Target, a eukaryotic isochorismatase-like domain-containing protein: MLRSIGRLTPETTAFFVCDIQSKFAPHIHQFKNVILATNHMMNVCNELKIPIIVTEQYPKGLGHTVSELDVSKHSVFEKTKFSMFVPEVEKKLKELNTKSIVISGIESHVCVQQTSLDLLEKGYEVHLLEDAISSQFPNDRKVAIERVRQSGGFITTTSSVMLELVKDASHPNFKNVSKTLKQFQDERAQLPSSL

Starting binder, a 124-residue nanobody: QVQLVESGGGLVQAGGSLRLSCAASERTDDIDAMGWFRQAPGKEREFVAAILFLLEKTDYADSVKGRFTISRDNNKNTISLQMNSLKPEDTAVYYCAARGIDAKGSGRKRFNHWGQGTQVTVSS

Structure prediction before any mutation:
């Protein structure tokens, strides 16, 4: 069997921010960790000019993207389908010539999982940030990660992707990416949860 | 609806300090950020500072960074703005603002609840 190794390059990568909405805050296991990792990943994407695609599930009932994530400069697509892979998003991916998608958001076992499976079925590479996804219950997150892995998705972490995208300390953006990574590490060390 | 009440405005000499306070009348469950904006005569309202409730991150306009400090009272629905090293250019009506949890969008400019304002005058 010939499988891609799953190397990321900024020119063919898009970052998905799945349904990180305000009314989920009291219900999602380690929601602050999801927001923190997503925010810093967004900062790296902005630095490297990587497109960010945001969805909101039924925002009239579930609220909008949390204030901690600045989505004002990005496309925000409202949906009722659980998967992010709605016609508007598919059109956007084709316009961007996207080949690989890095995914964060909630819930791991519903919208994130269904998005991952839709993308894999359509021939996209999927890179799931395990430290930037969650569900209400930890076991649903755990099983969803394995389900995506079984389907050919890559399971990775936010810091690993940040450094993979620059590859080399001599990269013009390394200084800023490294600063963002340091801030992420410092801030997550202050959160009370353990992972 | 959320009602916001500012206090602490007044007249102060350049180089002096003032502390503004803003109390929200409702539960903070309905809002996820609070902040301060200001408007000088004949100018557009401009962002000063904000605090985001979930991660307690702070954000400041460049013109006030290092001089102003926003903080939130953990036991009350109140924010404060400590204004040090005040300049005549800081003279304005200061408005407390909040972002409702249902507000669309994000960023410094998506506040949808406003107080009545309090005057700050910095004399030379």
């Amino acid at each position: 069997m010939l499988r891609s190794i799953g190397r990321l390059t900024p020119e063919t990568t898009a970052f998905f921010v799945c349904d990180i909405q305000s009314k989920f805050a009291p219900h999602i296991h380690q929601f602050k960790n999801v927001i923190l990792a997503t925010n810093h990943m967004m900062n790296v994407c902005n630095e490297l000019k990587i497109p960010i695609i945001v969805t909101e599930q039924y925002p009239k009932g579930l609220g909008h993207t949390v204030s901690e994530l600045d989505v004002s400069k990005h496309s925000v697509f409202e949906k009722t389908k659980f998967s992010m892979f709605v016609p508007e998003v598919e059109k956007k991916l084709k316009e961007l010539n996207t080949k690989s998608i890095v995914i964060s958001g909630i819930e791991s076992h519903v919208c994130v999982q269904q998005t991952s499976l839709d993308l894999l079925e359509k021939g996209y590479e999927v890179h799931l940030l395990e430290d930037a996804i969650s569900s209400q219950f930890p076991n649903d997150r755990k099983v969803a990660i394995e389900r995506v892995r079984q389907s050919g998705g890559f399971i990775t972490t936010t810091s690993s992707v940040m450094l993979e995208l620059v590859k080399d300390a001599s990269h013009p953006n390394f200084k800023n990416v490294s600063k963002t990574l340091k801030q992420f590490q410092d801030e997550r060390a202050q959160l009370p949860s353990s992972l | 609806q959320v009602q916001l009440v500012e206090s602490g405005g007044g007249l102060v000499q350049a180089g002096g300090s003032l502390r503004l306070s803003c109390a929200a009348s409702e539960r903070t469950d309905d809002i996820d950020a609070m902040g301060w904006f200001r408007q000088a005569p004949g100018k557009e309202r401009e962002f000063v500072a904000a605090i985001l409730f979930l991660l307690e991150k702070t954000d400041y306009a460049d013109s006030v960074k290092g001089r102003f400090t926003i903080s939130r009272d953990n036991n009350k629905n109140t924010i404060s703005l400590q204004m040090n090293s005040l300049k005549p250019e800081d003279t304005a009506v200061y408005y407390c603002a909040a972002r409702g949890i249902d507000a669309k969008g994000s960023g410094r400019k998506r506040f949808n609840h406003w107080g009545q304002g309090t005057q700050v005058t910095v004399s030379s």

The site spanned the target's S22–K23 loop, the helical stretch from F31 to N39, and the mostly loop segment from P59 to S72. Numbering runs sequentially along each chain, not by an antibody scheme. No affinities were measured: every structure and outcome here is a prediction. Each variant was made by mutating the template, the best nanobody so far, and was compared with it.

## Variant 1: G107I

G107, in CDR3, had no steady contact with the target. With isoleucine there, the variant ranked about the same and was not kept. The larger side chain found no lasting partner either.

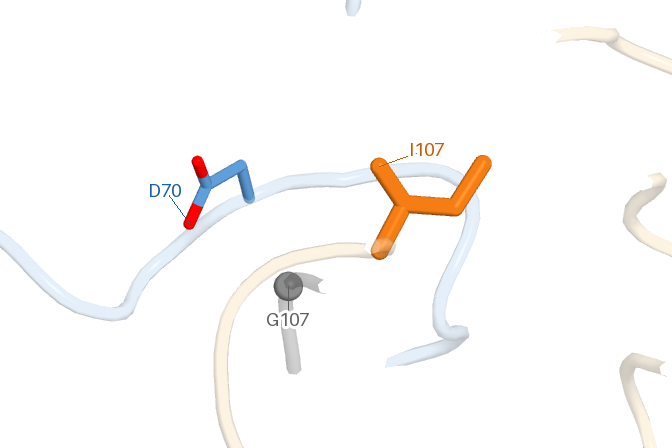
G107I near target D70, with the old side chain in gray, the new one in orange and target residues in blue. Dashes in these pictures mark polar contacts in a single prediction; the discussion ignores those that don't recur across predictions.

## Variant 2: L54D+S106E

L54, in CDR2, lay against target F31 and E68, and its backbone hydrogen-bonded to E68. S106, in CDR3, bonded to the backbone of target V71. The pair was predicted to diminish binding sharply, and no reliable complex emerged. Adding negative charge near target E68 and D70 may have been costly, though either mutation could be responsible.

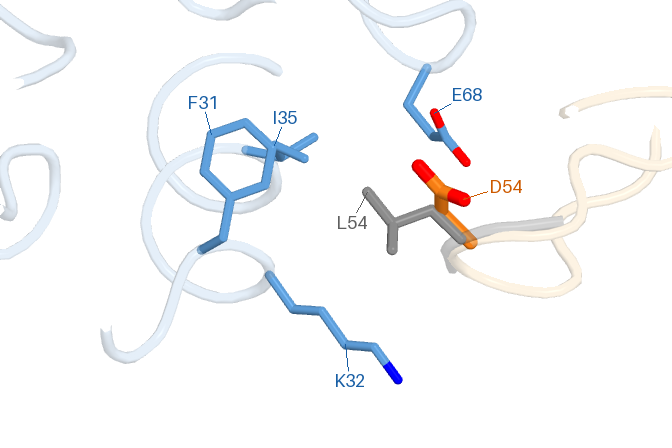
L54D laid onto the template's pose, with target F31, K32, I35 and E68.

## Variant 3: L52Y+R108Y

L52, in CDR2, rested on target S67 and E68, while R108, in CDR3, had no steady partner. The ranking hardly moved, and the template stayed. Y52 covered the same residues, and Y108 remained unengaged. Contacts appeared elsewhere, including a salt bridge from binder K57 to target E187, but brought no net benefit.

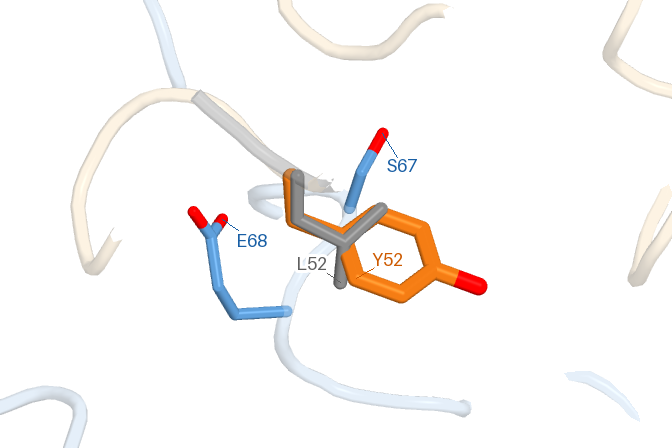
L52Y with target S67 and E68.

## Variant 4: A103P

A103, in CDR3, only grazed target H64. Proline ranked far worse, leaving the binder's placement uncertain. So light a contact does not explain the loss. Proline restricts the backbone and removes its NH, which may have distorted the loop.

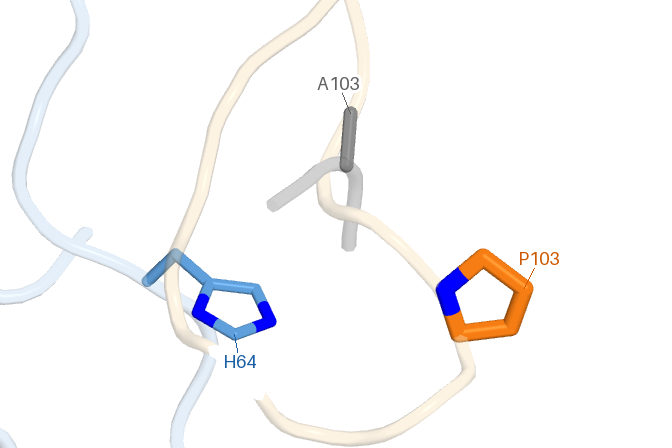
A103P laid onto the template's pose, with target H64.

## Variant 5: R99F+S106Q

In CDR3, R99 hydrogen-bonded to target S67, and S106 to the backbone of target V71. Replacing both was predicted to diminish binding greatly, with no dependable pose. Phenylalanine cannot supply a side-chain hydrogen bond, and glutamine may be too long for the serine's space. Their effects could not be separated.

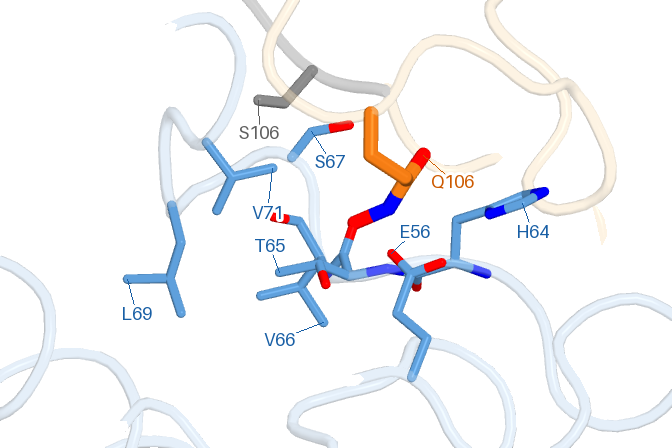
S106Q with target residues including H64, S67, L69 and V71.

## Variant 6: L55Y+G105S

L55, in CDR2, leaned on target K32 and E68 and bonded to E68 through its backbone. G105, in CDR3, had no steady contact. This variant ranked far worse and could not be placed with confidence. Tyrosine may have crowded the target helix, or CDR3 may have needed glycine's flexibility.

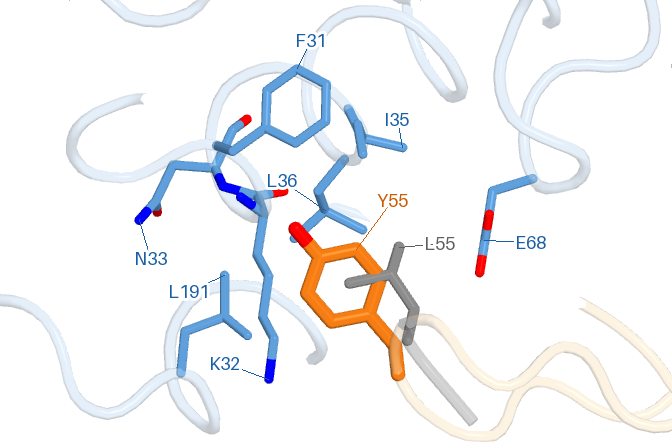
L55Y laid onto the template's pose, with target residues including K32, I35, L36 and E68.

## Variant 7: D32R+L54I

The binder's D32, in CDR1, hydrogen-bonded to target S67, and L54 sat against target F31 and E68. Predicted binding fell steeply, and the pose became unreliable. Arginine replaced a short hydrogen-bond acceptor with a long, positive donor. That seems the more disruptive change, but isoleucine's branching near the backbone could also have mattered.

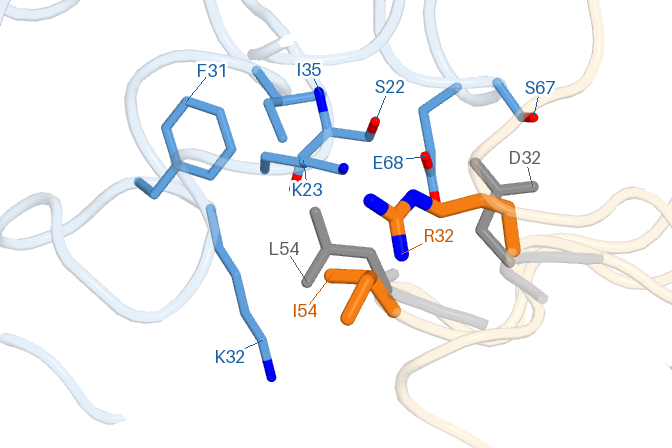
D32R+L54I laid onto the template's pose, with target residues including S22, F31, S67 and E68.

## Variant 8: L54Y+I101T

L54 contacted target F31 and E68, and I101, in CDR3, touched target S22. The variant ranked better and became the template.

Y54 kept the backbone bond to target E68, lay against I35, V66 and E68, and hydrogen-bonded to the backbone of S22. Tyrosine plausibly suited this spot because its ring covers nonpolar surface while its hydroxyl reaches a polar group beyond. T101 still touched target S22 and formed a backbone-to-backbone bond with H64. This comparison alone could not divide the credit.

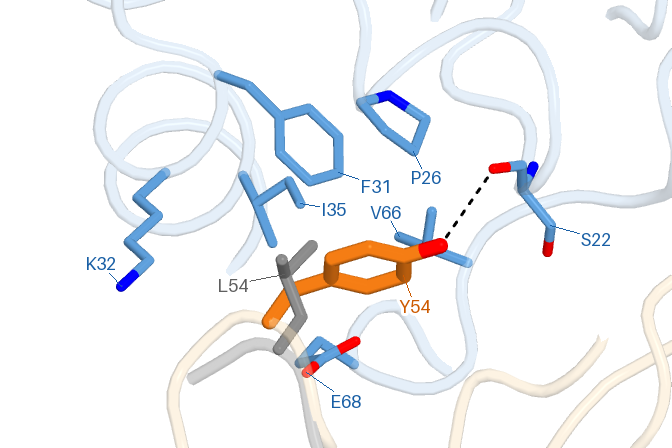
L54Y with target residues including S22, F31, I35, V66 and E68.

## Variant 9: F53W+Y54L

F53, in CDR2, brushed target E68, while Y54 linked target S22, I35, V66 and E68. Together, the mutations were predicted to diminish binding. W53 remained peripheral. L54 met target A25, F31 and E68, but lost I35, V66 and the bond to S22. The bonds from binder T101 and S106 to target H64 and V71 also went. Losing tyrosine's reach was the likelier cause, although tryptophan was not tested alone.

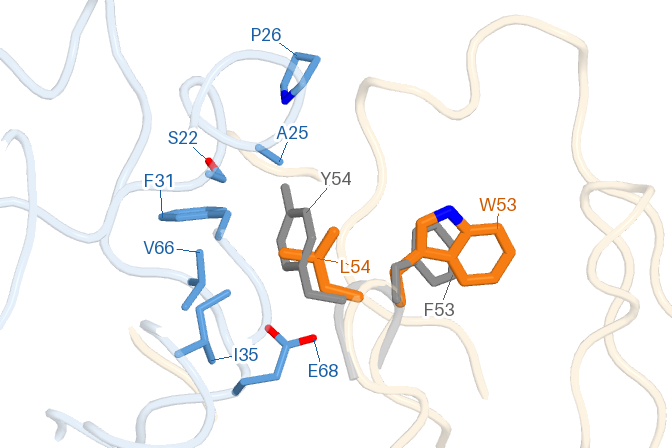
F53W+Y54L with target residues including S22, A25, F31, I35 and E68.

## Variant 10: Y54D

Y54 covered target I35, V66 and E68 and bonded to the backbone of S22. Aspartate ranked far worse, with no trustworthy pose. It probably left the nonpolar patch uncovered while putting a negative charge beside target E68. The same residue may have been enough to undo variant 2.

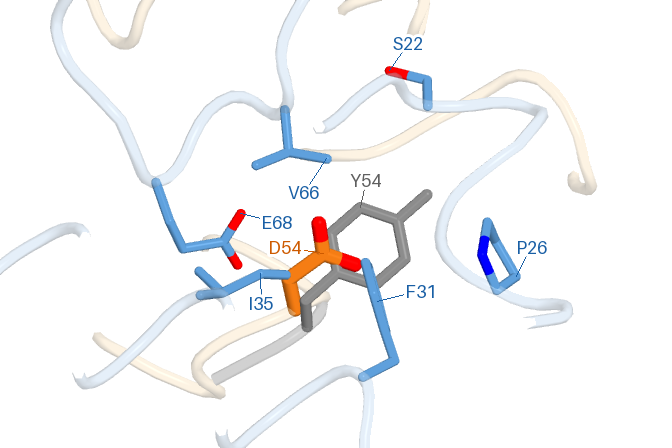
Y54D laid onto the template's pose, with target residues including S22, I35, V66 and E68.

## Variant 11: L52I+S106G

L52 rested on target S67 and E68. In this template, S106 touched target S67 and hydrogen-bonded to D70 and the backbones of L69 and V71. A large drop in predicted binding followed, and the complex was uncertain. Glycine removed the hydroxyl and may have loosened CDR3, but a poor fit of isoleucine could not be excluded.

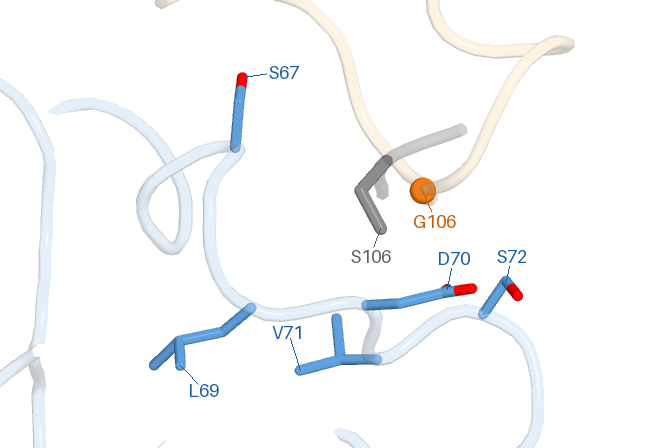
S106G with target S67, L69, D70, V71 and S72.

## Variant 12: Y54E+D102T

Y54 bridged target S22 and the patch around I35 and V66, whereas D102, in CDR3, made only faint contact with target H64. The variant ranked worse. E54 lay along target F31, K32 and I35 and kept its backbone bond to E68, but lost S22 and V66. T102 gained a backbone bond to target H64, while binder K104 lost its contact with H64 and its salt bridge to target E78. Glutamate's longer chain may cover the patch better than aspartate, though the second mutation clouds that comparison.

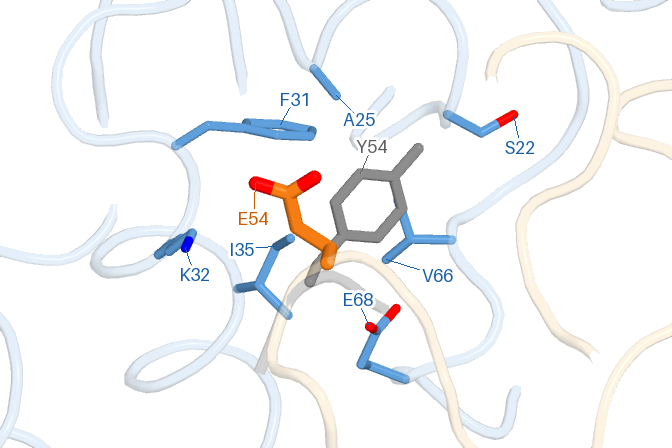
Y54E with target residues including S22, F31, K32, I35 and E68.

## Variant 13: D32F+D102S

Binder D32 hydrogen-bonded to both the side chain and backbone of target S67, and D102 skimmed target H64. These mutations were predicted to diminish binding severely, and no convincing pose remained. Phenylalanine cannot make aspartate's bonds, which makes position 32 the stronger suspect.

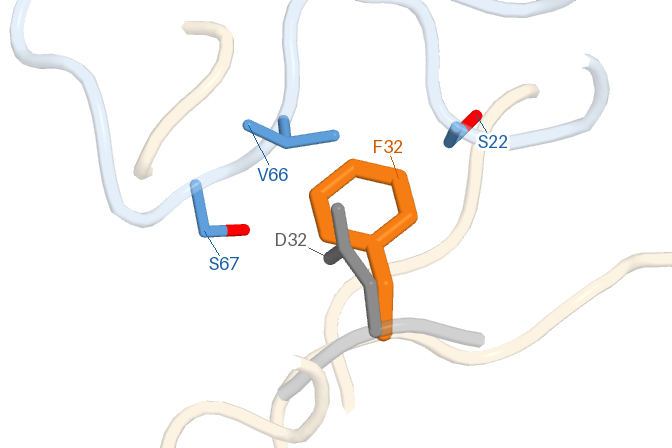
D32F with target S22, V66 and S67.

## Variant 14: R99H+D102Y

R99 lay against target S67 and hydrogen-bonded to it, while D102 had only its light contact with target H64. The pair was predicted to boost binding and was carried into the template.

H99 preserved the bond to target S67 with a more compact side chain. Y102 spread over target K23, K60, G61 and G63, and its backbone bonded to H64. Binder D29 also gained a backbone bond to target K23. Glycines leave the main chain exposed, offering a flat surface for an aromatic ring. That added coverage probably helped, although neither mutation was isolated.

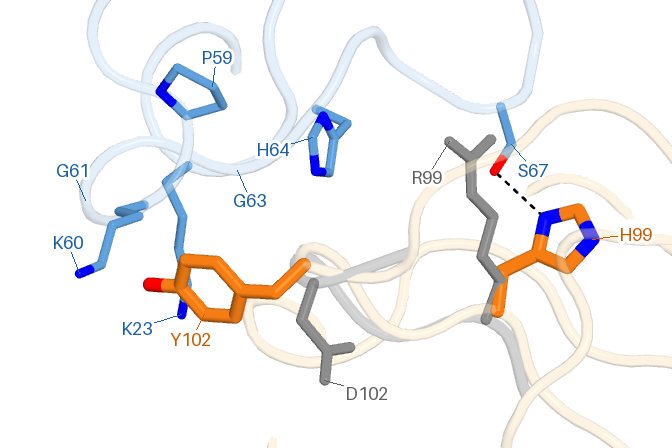
R99H+D102Y with target residues including K23, K60, G61, G63, H64 and S67.

## Variant 15: D32G+A103L

Binder D32 now hydrogen-bonded to target S22 as well as S67, and A103 sat at the edge of target H64. The variant ranked far worse and lacked a credible pose. Glycine removed the carboxylate that tied the two serines together, and leucine may also have strained CDR3.

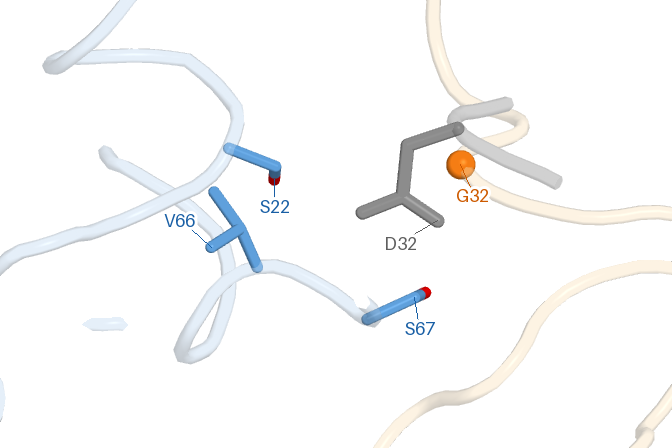
D32G with target S22, V66 and S67.

## Variant 16: Y54L+Y102D

Y54 contacted target S22, P26, F31, I35, V66 and E68, while Y102 covered target K23 and the loop around G61. Restoring both starting residues ranked worse. L54 held only target E68, and D102 again just grazed H64. Binder D29, D32 and L55 also lost contacts with target K23, S22 and I35, respectively. This supported the value of the tyrosines as a pair, perhaps partly in positioning their neighbors.

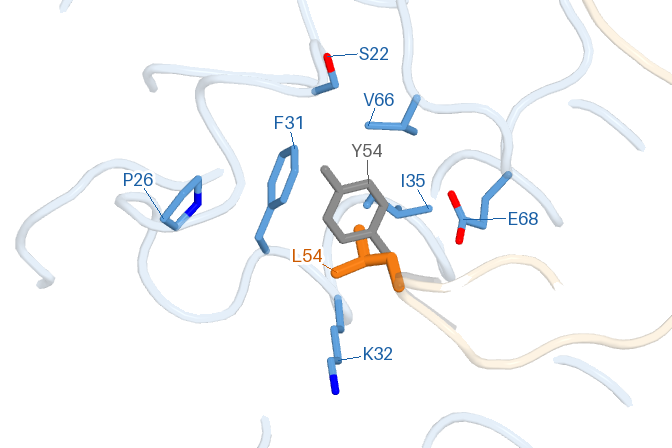
Y54L with target residues including S22, F31, I35, V66 and E68.

## Variant 17: D32L+R110Q

Binder D32 bonded to target S22 and S67, and R110, in CDR3, to the backbone of target T65. Predicted binding was greatly diminished, with no well-defined complex. Leucine is close to aspartate in shape but lacks its hydrogen bonding, suggesting that polarity mattered here. Losing the arginine may have contributed too.

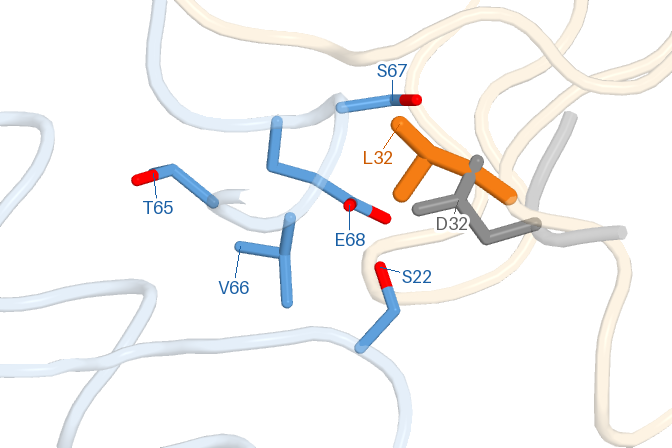
D32L laid onto the template's pose, with target S22, T65, V66, S67 and E68.

## Variant 18: T101I

T101 touched target S22 and shared a backbone-to-backbone bond with H64. Returning to isoleucine ranked better, and the mutation was kept.

I101 retained that bond and contacted target S22, K23 and G63. Its larger nonpolar side chain probably filled the space more fully, outweighing the lost contacts of binder D29 and Y102 with target K23, and of S106 with target V71. Threonine was thus unnecessary for the H64 bond, and the gain in variant 8 most likely came from Y54.

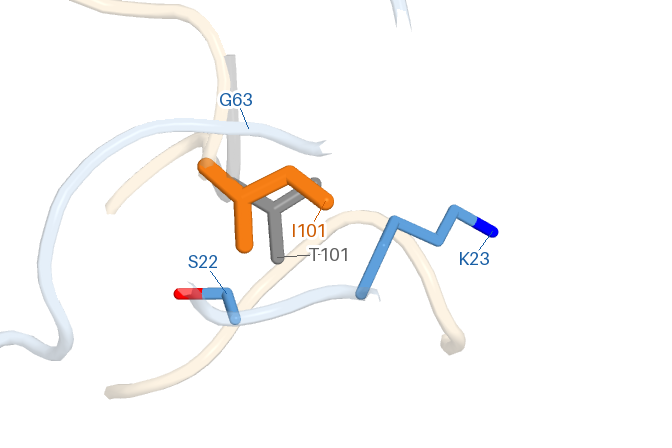
T101I with target S22, K23 and G63.

## The best design and what the target favored

Variant 18 was the best design overall. It carried L54Y+R99H+D102Y, ranked far better than the starting nanobody and had a confidently predicted interface.

Final sequence: QVQLVESGGGLVQAGGSLRLSCAASERTDDIDAMGWFRQAPGKEREFVAAILFYLEKTDYADSVKGRFTISRDNNKNTISLQMNSLKPEDTAVYYCAAHGIYAKGSGRKRFNHWGQGTQVTVSS

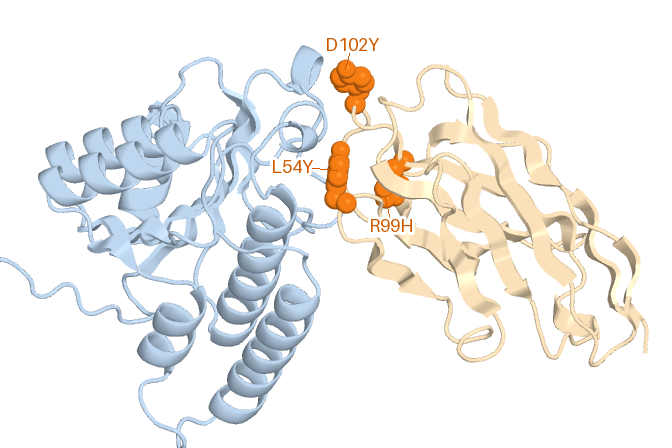
The final complex, with the target in pale blue, the binder in pale orange and the side chains that differ from the start as orange spheres.

The predictions favored broad nonpolar coverage around a polar center. In CDR2, tyrosine at 54 covered target F31, I35 and V66 and bonded to the backbone of S22. Beside it, L55 met target K32, I35 and L36, and the backbones of both binder residues bonded to target E68. Position 52, over target S67 and E68, appeared to accept leucine or tyrosine. In CDR3, the favored residues were isoleucine at 101 and tyrosine at 102, lying over the target's S22–K23 and K60–G63 segments with their backbones bonded to H64.

At the center, target S67 took hydrogen bonds from binder D32, H99 and R110, and nearby binder D30 formed a salt bridge with target K23. The predictions favored keeping aspartate at 32 and serine at 106: every variant that replaced either ranked far worse, though each carried a second mutation. They argued against acidic residues at 54, especially aspartate, and against proline at 103. Larger hydrophobic side chains at 107 and 108, which did not engage the target, brought no predicted gain.